User: The target is a tyrosine-protein phosphatase from Actinomycetes: MTVIAVDGLTGFRDVGGMSAAGGVIREGRLFRSGHLAGLDEEGADALRTRIRRILDLRADDEAAEDVTALEGVAITRLPLYLGSTRSFFLEDYSLGEIYAHLLSGSSAQLVAAARMIAAGEPTLVHCTAGKDRTGVVIALVLSAVGADRDAVVSDYALTSQLIPAEHRRATSERLAAKYPKSQHAWMLATESPAEVMSATLAALDAEWGSAAEYLLAHGFTIEELAALRAALVAPASPAPSEGDPS

The starting design is a 93-residue minibinder: MSALNKAKYSLIEKVVRYMYIGDMEKAIEKVDEFEKKLEKIGGNLEKFYEIAKELREKLIEYKEKLDSGNISKEETKEYKKEIYELLKEIEKN

This is the structural model for those sequences.
Amino acid sequence: MTVIAVDGLTGFRDVGGMSAAGGVIREGRLFRSGHLAGLDEEGADALRTRIRRILDLRADDEAAEDVTALEGVAITRLPLYLGSTRSFFLEDYSLGEIYAHLLSGSSAQLVAAARMIAAGEPTLVHCTAGKDRTGVVIALVLSAVGADRDAVVSDYALTSQLIPAEHRRATSERLAAKYPKSQHAWMLATESPAEVMSATLAALDAEWGSAAEYLLAHGFTIEELAALRAALVAPASPAPSEGDPS
Amino acid sequence: MSALNKAKYSLIEKVVRYMYIGDMEKAIEKVDEFEKKLEKIGGNLEKFYEIAKELREKLIEYKEKLDSGNISKEETKEYKKEIYELLKEIEKN
């Protein structure tokens, strides 16, 4: 994975280059970041040279306030619902419980995200912070094509270190004031702990067998799984016609 | 998820994976493993054994074509399509 510094864009990176079963994750295919609201013209040009599509996972109200737009790049909105923010903070859900809730309650949207990525064009996936919704989507599709588990978890864990410290502090202070009894508000706002994603993926494996089997069980097709592998994995010993995915 | 459904999806994922990697011997081996899982599950599973037999035969035929070095892009697409249809039959039953 390669972190790319772009003014006004948090955590922008290419998740390619990690090992996968029988190959490596392609560079230039899958990118992740936080929201684009701070992007200037130089940053916009930097994105245009690298990506053809943006998958915006934010809820409609978030997207309406800070519209994702980039001339020359296709924008697809696919809201990935975290559930009620009020319920999560008032009921003091942990980060792991929120991710388990995404997997059990948002499977159709997660399949749709995987389907969009399987199309094979260079794609940026983002939400507001680029941490939780983006993190689950990225971890799911990389795991589904057999990416090295430690590398997938390490990419997720890097996210909090890329969020500017002043933004993390300001968000934590705002949430602590609004939800003073929540034990987990600061973690929800500021952290991407490796052990949380590791446990989330282990639980996925235990229940479904693998991330790929999770997707198939929720409506991803066999052809789509094959397309996702072709989009994301450069095999060490490619089969004939490997460079021409249909 | 039932033991049968887990066996089905594991077969599907592994065959798609090993076909993409180009390890056709491993793909064929996964059919054998699926049949062993069916034996442990028990019950009226004859249709799955019939499909598994066809799947193994098609995977062997495809492997022989790949090994020959004389397979066209069109032939490759047709083999993949036929194998995916057999995997869909397993999925839906």
């Amino acid at each position: 994975m390669t972190v790319i510094a772009v003014d006004g864009l948090t955590g922008f990176r290419d998740v390619g280059g990690m090992s996968a079963a029988g190959g490596v994750i392609r560079e230039g295919r899958l990118f992740r970041s936080g929201h684009l609201a701070g992007l200037d013209e130089e940053g916009a040009d930097a994105l245009r040279t690298r990506i053809r599509r943006i998958l915006d996972l934010r809820a409609d109200d978030e997207a309406a306030e800070d519209v994702t737009a980039l001339e020359g790049v296709a924008i697809t909105r696919l809201p990935l619902y975290l559930g009620s923010t009020r319920s999560f903070f008032l009921e003091d859900y942990s980060l792991g419980e929120i991710y388990a809730h995404l997997l059990s309650g948002s499977s159709a949207q997660l399949v749709a995200a995987a389907r969009m990525i399987a199309a094979g064009e260079p794609t940026l996936v983002h939400c507001t912070a680029g941490k939780d919704r983006t993190g689950v989507v990225i971890a799911l599709v990389l795991s589904a094509v057999g990416a090295d588990r430690d590398a997938v978890v390490s990419d997720y864990a890097l996210t909090s270190q890329l969020i500017p410290a002043e933004h993390r502090r300001a968000t934590s202070e705002r949430l602590a004031a609004k939800y003073p009894k929540s034990q987990h508000a600061w973690m929800l706002a500021t952290e991407s702990p490796a052990e949380v994603m590791s446990a989330t993926l282990a639980a996925l494996d235990a229940e479904w067998g693998s991330a790929a089997e999770y997707l198939l069980a929720h409506g991803f097709t066999i052809e789509e799984l094959a397309a996702l592998r072709a989009a994301l994995v450069a095999p060490a010993s490619p089969a004939p016609s490997e460079g021409d995915p249909s | 998820m039932s033991a049968l459904n887990k066996a089905k999806y594991s077969l599907i994922e592994k065959v798609v994976r090993y076909m993409y990697i180009g390890d056709m011997e491993k793909a064929i081996e996964k059919v054998d493993e699926f049949e062993k899982k069916l034996e442990k599950i028990g019950g009226n599973l004859e249709k799955f054994y019939e499909i598994a037999k066809e799947l193994r035969e098609k995977l062997i035929e495809y492997k022989e074509k790949l090994d020959s070095g004389n397979i066209s892009k069109e032939e490759t697409k047709e083999y993949k399509k036929e194998i995916y249809e057999l995997l869909k039959e397993i999925e839906k039953n």

How does it sit on the target?

Model: Every structure and binding outcome here comes from computation, not experiment. The binder's first helix lays Tyr9, Ile12 and Val16 against a largely nonpolar target patch that includes Leu216, Ala217, Ile222, Leu225 and Ala226. Further along, binder Tyr20 reaches target Arg26 and Val233. From the binder's fourth helix, Tyr84, Leu87 and Lys88 gather around target Ile222.

User: Binder Ile21, in the first helix, rests against target Gly22. Would I21P make a stronger or a weaker candidate?

Model: Weaker, the prediction suggests. The candidate has no reliable placement on the target. Proline lacks a backbone amide hydrogen and may disturb the helix.

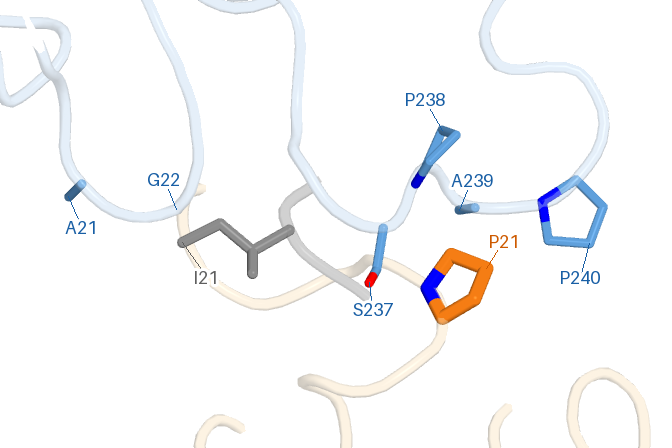
I21P overlaid on the earlier pose near target Ala21 and Gly22, with the old side chain gray, the new one orange and target residues blue. Here and below, any dashes link polar atoms that lie close in one sampled model; a bond that most other predictions lack is treated as absent in the text.

User: Binder Val16 sits against target Leu225 and Ala226. Does V16W give better affinity?

Model: No, predicted affinity is poorer. The pose is uncertain, but tryptophan is plausibly too large for a spot so close to the target helix.

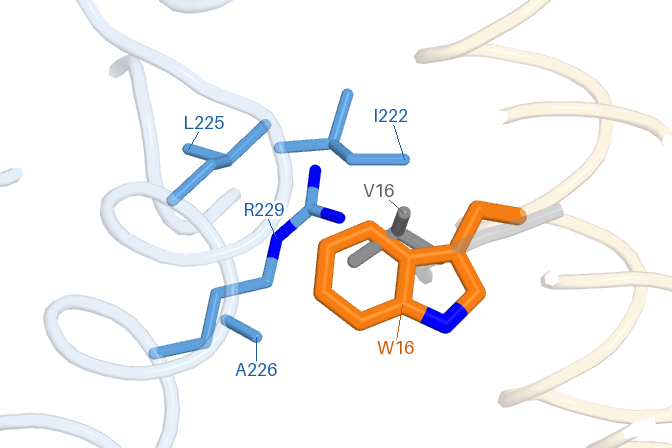
V16W beside target Ile222, Leu225, Ala226 and Arg229.

User: Binder Lys6, early in the first helix, only grazes target Ala206, Glu207 and Glu213. Is K6W a gain or a loss?

Model: A predicted loss, with no dependable pose. Trading a flexible positive side chain for a bulky ring probably suits this acidic neighbourhood poorly.

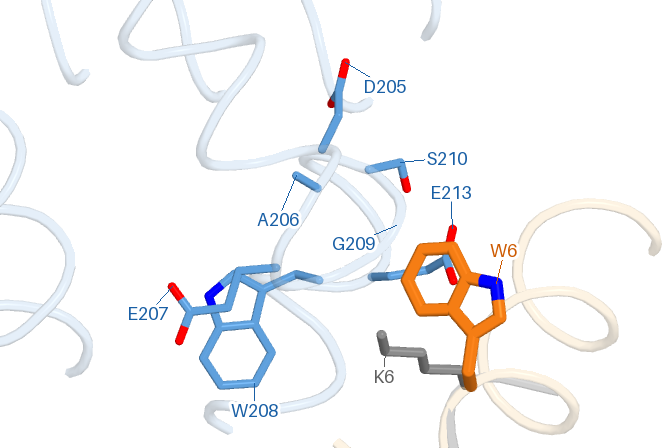
K6W overlaid on the earlier pose near target Ala206, Glu207 and Glu213.

User: Binder Ile12 touches target Leu216 and Ile222, while fourth-helix Lys73 and Leu87 touch target Ser241 and Ile222, respectively. Do I12M, K73M and L87F together improve binding?

Model: No, computed binding worsens, and no clear pose emerges. Reshaping two side chains around target Ile222 may spoil the fit, though no single edit can be blamed.

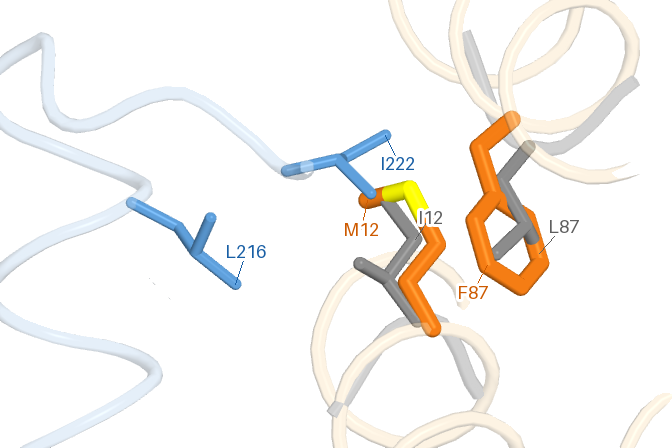
I12M and L87F overlaid on the earlier pose beside target Leu216 and Ile222.

User: Binder Tyr9 lies against target Glu213, Leu216 and Ala217, and binder Tyr20 hydrogen-bonds to target Arg26 and the Val233 backbone. What's the verdict on Y9F and Y20V, with L87W beside target Ile222?

Model: Unfavourable, with weaker binding expected and the placement unresolved. Valine cannot supply tyrosine's side-chain hydrogen bonds, and tryptophan may crowd its site, but these effects cannot be separated.

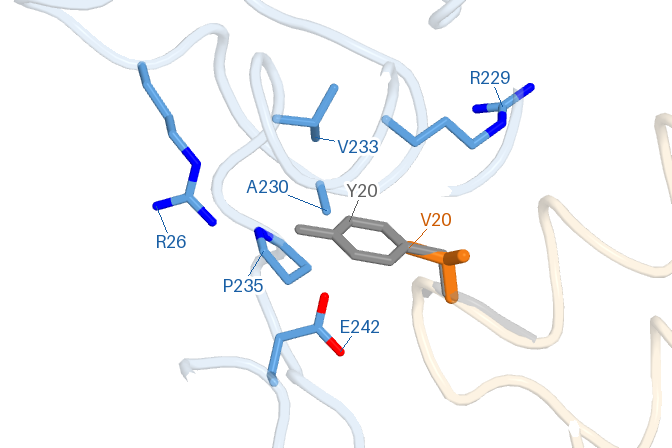
Y20V overlaid on the earlier pose near target Arg26, Arg229 and Val233.

User: Binder Glu13 touches target Ala212, lies near Glu213 and forms a salt bridge with Arg229. Binder Lys73 meets target Ser241, and binder Tyr84 meets target Ile222 and Ala226. Is complex formation favoured or disfavoured by E13Y, K73Q and Y84F?

Model: Disfavoured in the model, with no trustworthy pose. Losing the salt bridge could contribute, as could either accompanying edit.

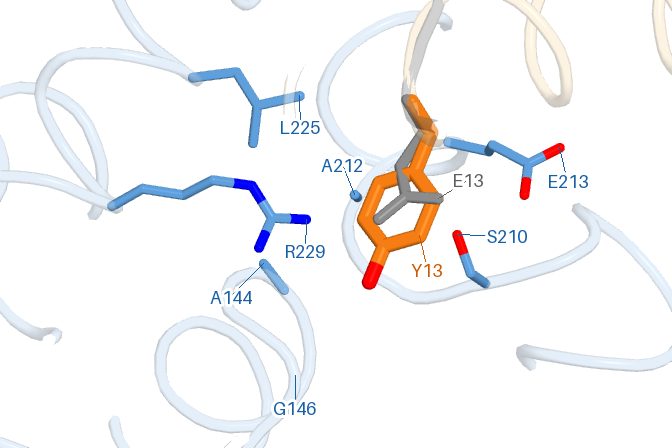
E13Y overlaid on the earlier pose near target Ala212, Glu213 and Arg229.

User: Binder Arg17, in the first helix, presses against target Arg229, another positive residue. Would R17E be a stronger or a weaker candidate?

Model: Far stronger, by prediction, so it replaces the start as the working design. Glu17 keeps the contact and forms a salt bridge with target Arg229. Turning repulsion into attraction is the likely reason. Elsewhere, binder Glu13 gains a hydrogen bond to target Ser210, while binder Ser10 loses its backbone hydrogen bond to target Glu213.

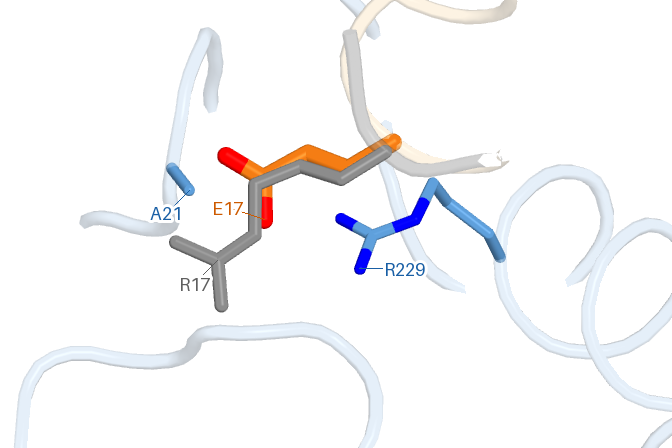
R17E with target Ala21 and Arg229.

User: Binder Ser10 now only brushes target Glu213. Does S10H give better affinity than the working design has?

Model: Yes, modelled affinity is better, and S10H joins the working design. His10 both leans on target Glu213 and hydrogen-bonds to it. The longer polar side chain seems to span a gap that serine leaves open.

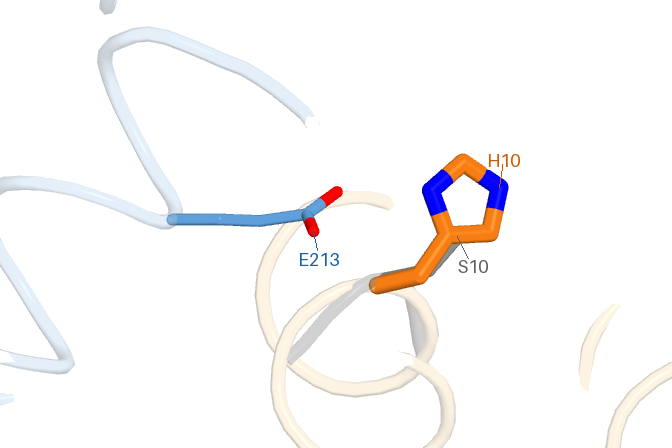
S10H beside target Glu213.

User: In the working design, binder Lys73 touches target Glu242. Is K73E a gain or a loss?

Model: Seemingly a wash in the predictions, so the working design stays as it is. Glu73 makes no lasting target contact, which suggests that the lysine's contact contributes little.

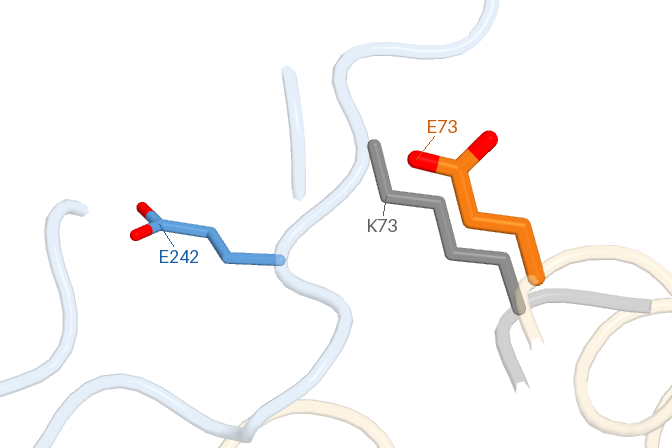
K73E with target Glu242.

User: Binder Glu13 hydrogen-bonds to target Ser210 and lies against Ala212 and the similarly charged Glu213. Does E13R improve binding?

Model: No, it makes predicted binding far worse. Arg13 keeps the hydrogen bond and forms a salt bridge with target Glu213, but binder His10 loses both its hydrogen bond and its packing there. The larger residue may displace a useful neighbour, and it also brings positive charge near target Arg229.

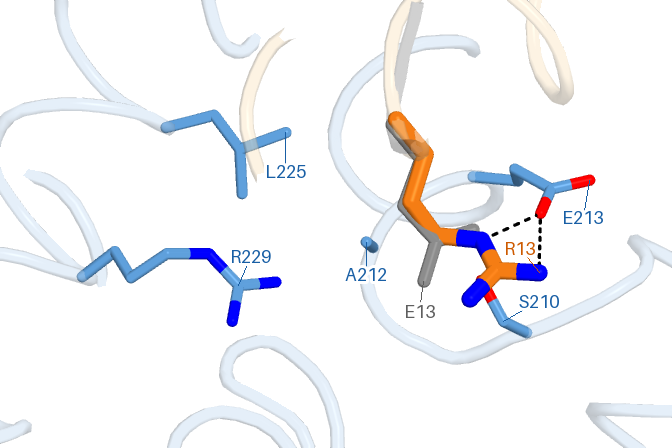
E13R among target Ser210, Ala212, Glu213 and Arg229.

User: Binder Met1, in the opening loop, touches target Trp208. Fourth-helix Thr76 and Leu87 touch target Ser241 and Ile222, respectively. What's the verdict on M1F, T76N and L87F?

Model: Unfavourable, with much weaker computed binding. Phe1 reaches target Trp208 and Ala217, while Asn76 only skims target Pro240 and Ser241. Phe87 still meets target Ile222, but binder Lys88 no longer does. Crowding there is possible, although the individual effects are unknown.

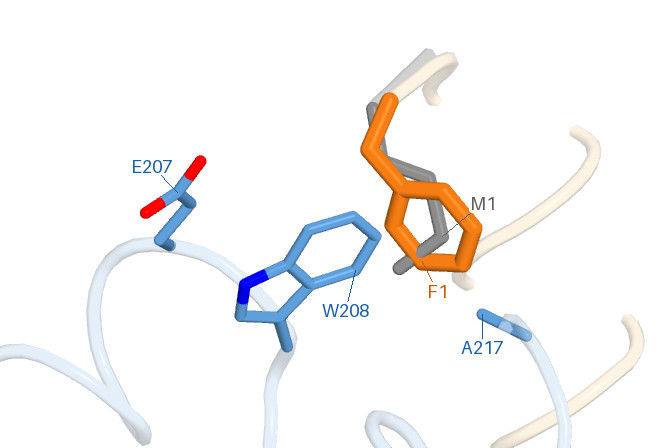
M1F near target Glu207, Trp208 and Ala217.

User: Besides hydrogen-bonding to target Arg26 and Val233, binder Tyr20 nestles among target Arg229, Ala230 and Pro235. Is complex formation favoured or disfavoured by Y20H?

Model: Strongly disfavoured, according to the prediction. His20 preserves the packing and the bond to target Val233's backbone, but loses the bond to target Arg26. Binder His10 also stops resting against target Glu213. Tyrosine's reach and hydroxyl probably let it engage both partners where a shorter residue cannot.

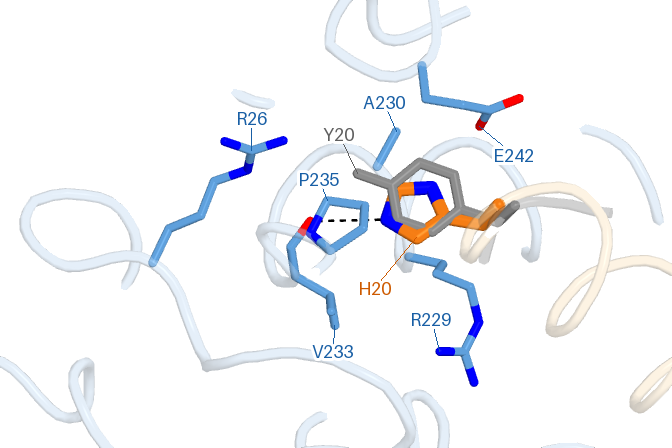
Y20H among target Arg26, Arg229, Ala230, Val233 and Pro235.

User: Binder Ile21 still contacts Gly22 in a target loop. Would I21E be a stronger or a weaker candidate?

Model: Far weaker in the model. Glu21 keeps the contact and adds a hydrogen bond to target Gly22's backbone, so the contacts don't explain the result. Partly shielding a charge from water might be costly here.

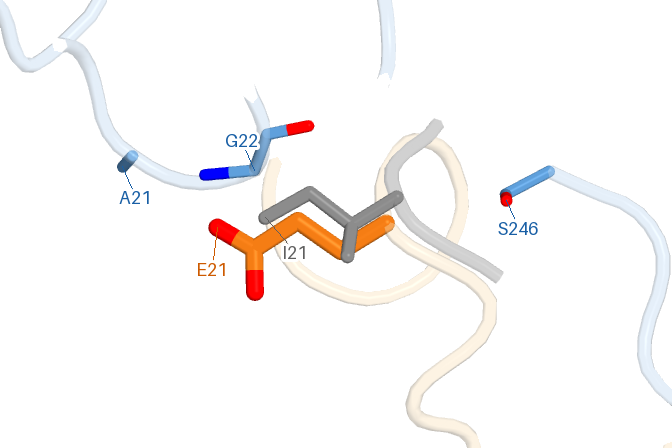
I21E beside target Ala21 and Gly22.

User: Binder Lys77, in the fourth helix, has no consistent target contact. Does K77R give better affinity?

Model: No, expected affinity is about equal, and the edit is not kept. Arg77 finds no regular partner either, so the swap probably leaves the charge pattern intact. Binder His10 and Glu13 lose their packing against target Glu213 without evident cost.

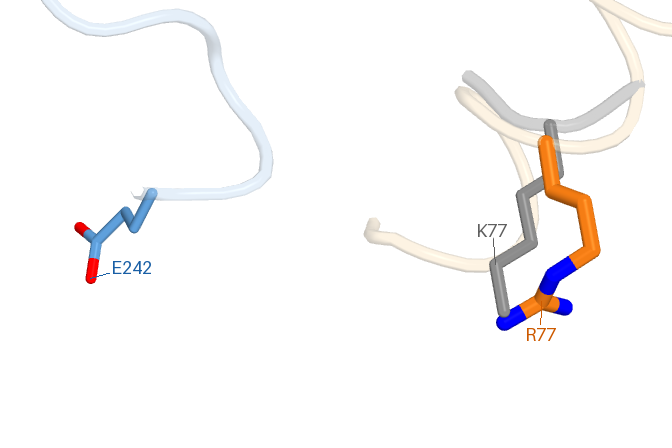
K77R with target Glu242.

User: Binder Met1 contacts target Trp208, binder Lys6 hardly reaches target Ala206, Glu207 and Glu213, and binder Lys73 meets target Glu242. Are M1P, K6R and K73E together a gain or a loss?

Model: A predicted gain, and all three enter the working design. Pro1 stays against target Trp208, while Glu73 has no stable partner. Arg6 hydrogen-bonds to the backbones of target Glu207 and Trp208, lies against Trp208 and forms a salt bridge with Glu213. Arginine's broad, hydrogen-donating tip suits that site, and K73E alone is about neutral, but the contributions of K6R and M1P are not isolated.

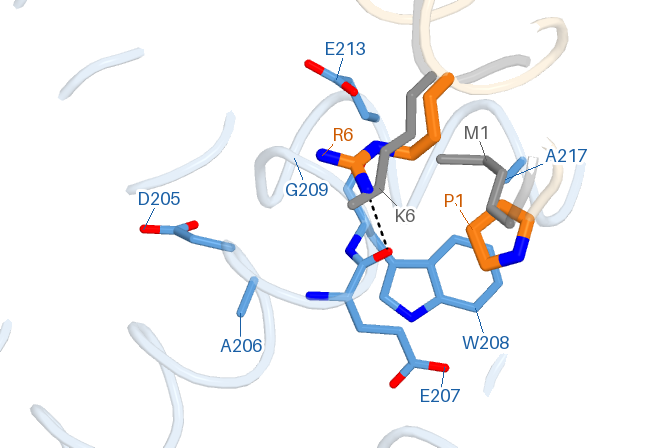
K6R and M1P near target Glu207, Trp208 and Glu213.

User: Which design comes out best overall?

Model: The one carrying M1P, K6R, S10H, R17E and K73E. It is predicted to bind far better than the start, with a confidently modelled interface.

Its sequence is: PSALNRAKYHLIEKVVEYMYIGDMEKAIEKVDEFEKKLEKIGGNLEKFYEIAKELREKLIEYKEKLDSGNISEEETKEYKKEIYELLKEIEKN

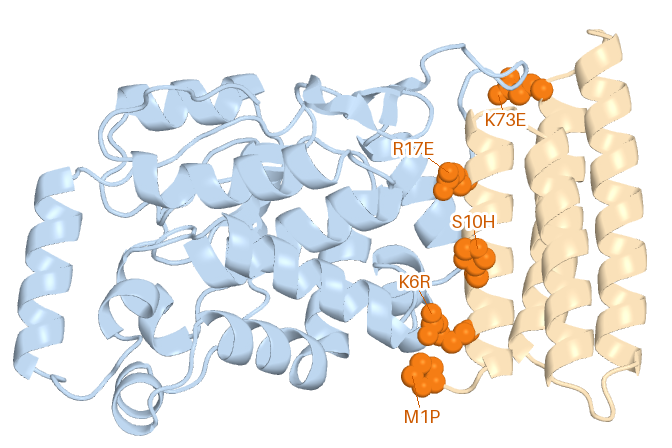
The whole final complex, with the target pale blue, the binder pale orange and the side chains that differ from the start as orange spheres.

User: What does this target want from a binder?

Model: The predictions favour a first helix with polar side chains matched to the target around a nonpolar centre. The clearest preferences are glutamate at binder position 17 for target Arg229, histidine at 10 for target Glu213, and tyrosine at 20 for target Arg26 and Val233. Arginine at 6 appears to suit target Glu207, Trp208 and Glu213, though its support comes from a combined edit.

The favoured design keeps binder Tyr9, Ile12, Val16, Tyr84 and Leu87 on the nonpolar patch, with binder Lys88 paired to target Glu223. It also retains binder Glu13 and Ile21, while positions 73 and 77 seem more tolerant.

The predictions argue against tryptophan at binder positions 6 or 16, proline or glutamate at 21, and shorter residues at 20. Aromatics at 87 are suspect, though seen only alongside other edits. Arginine at 13 is also disfavoured: a new salt bridge has to be weighed against what its neighbours lose.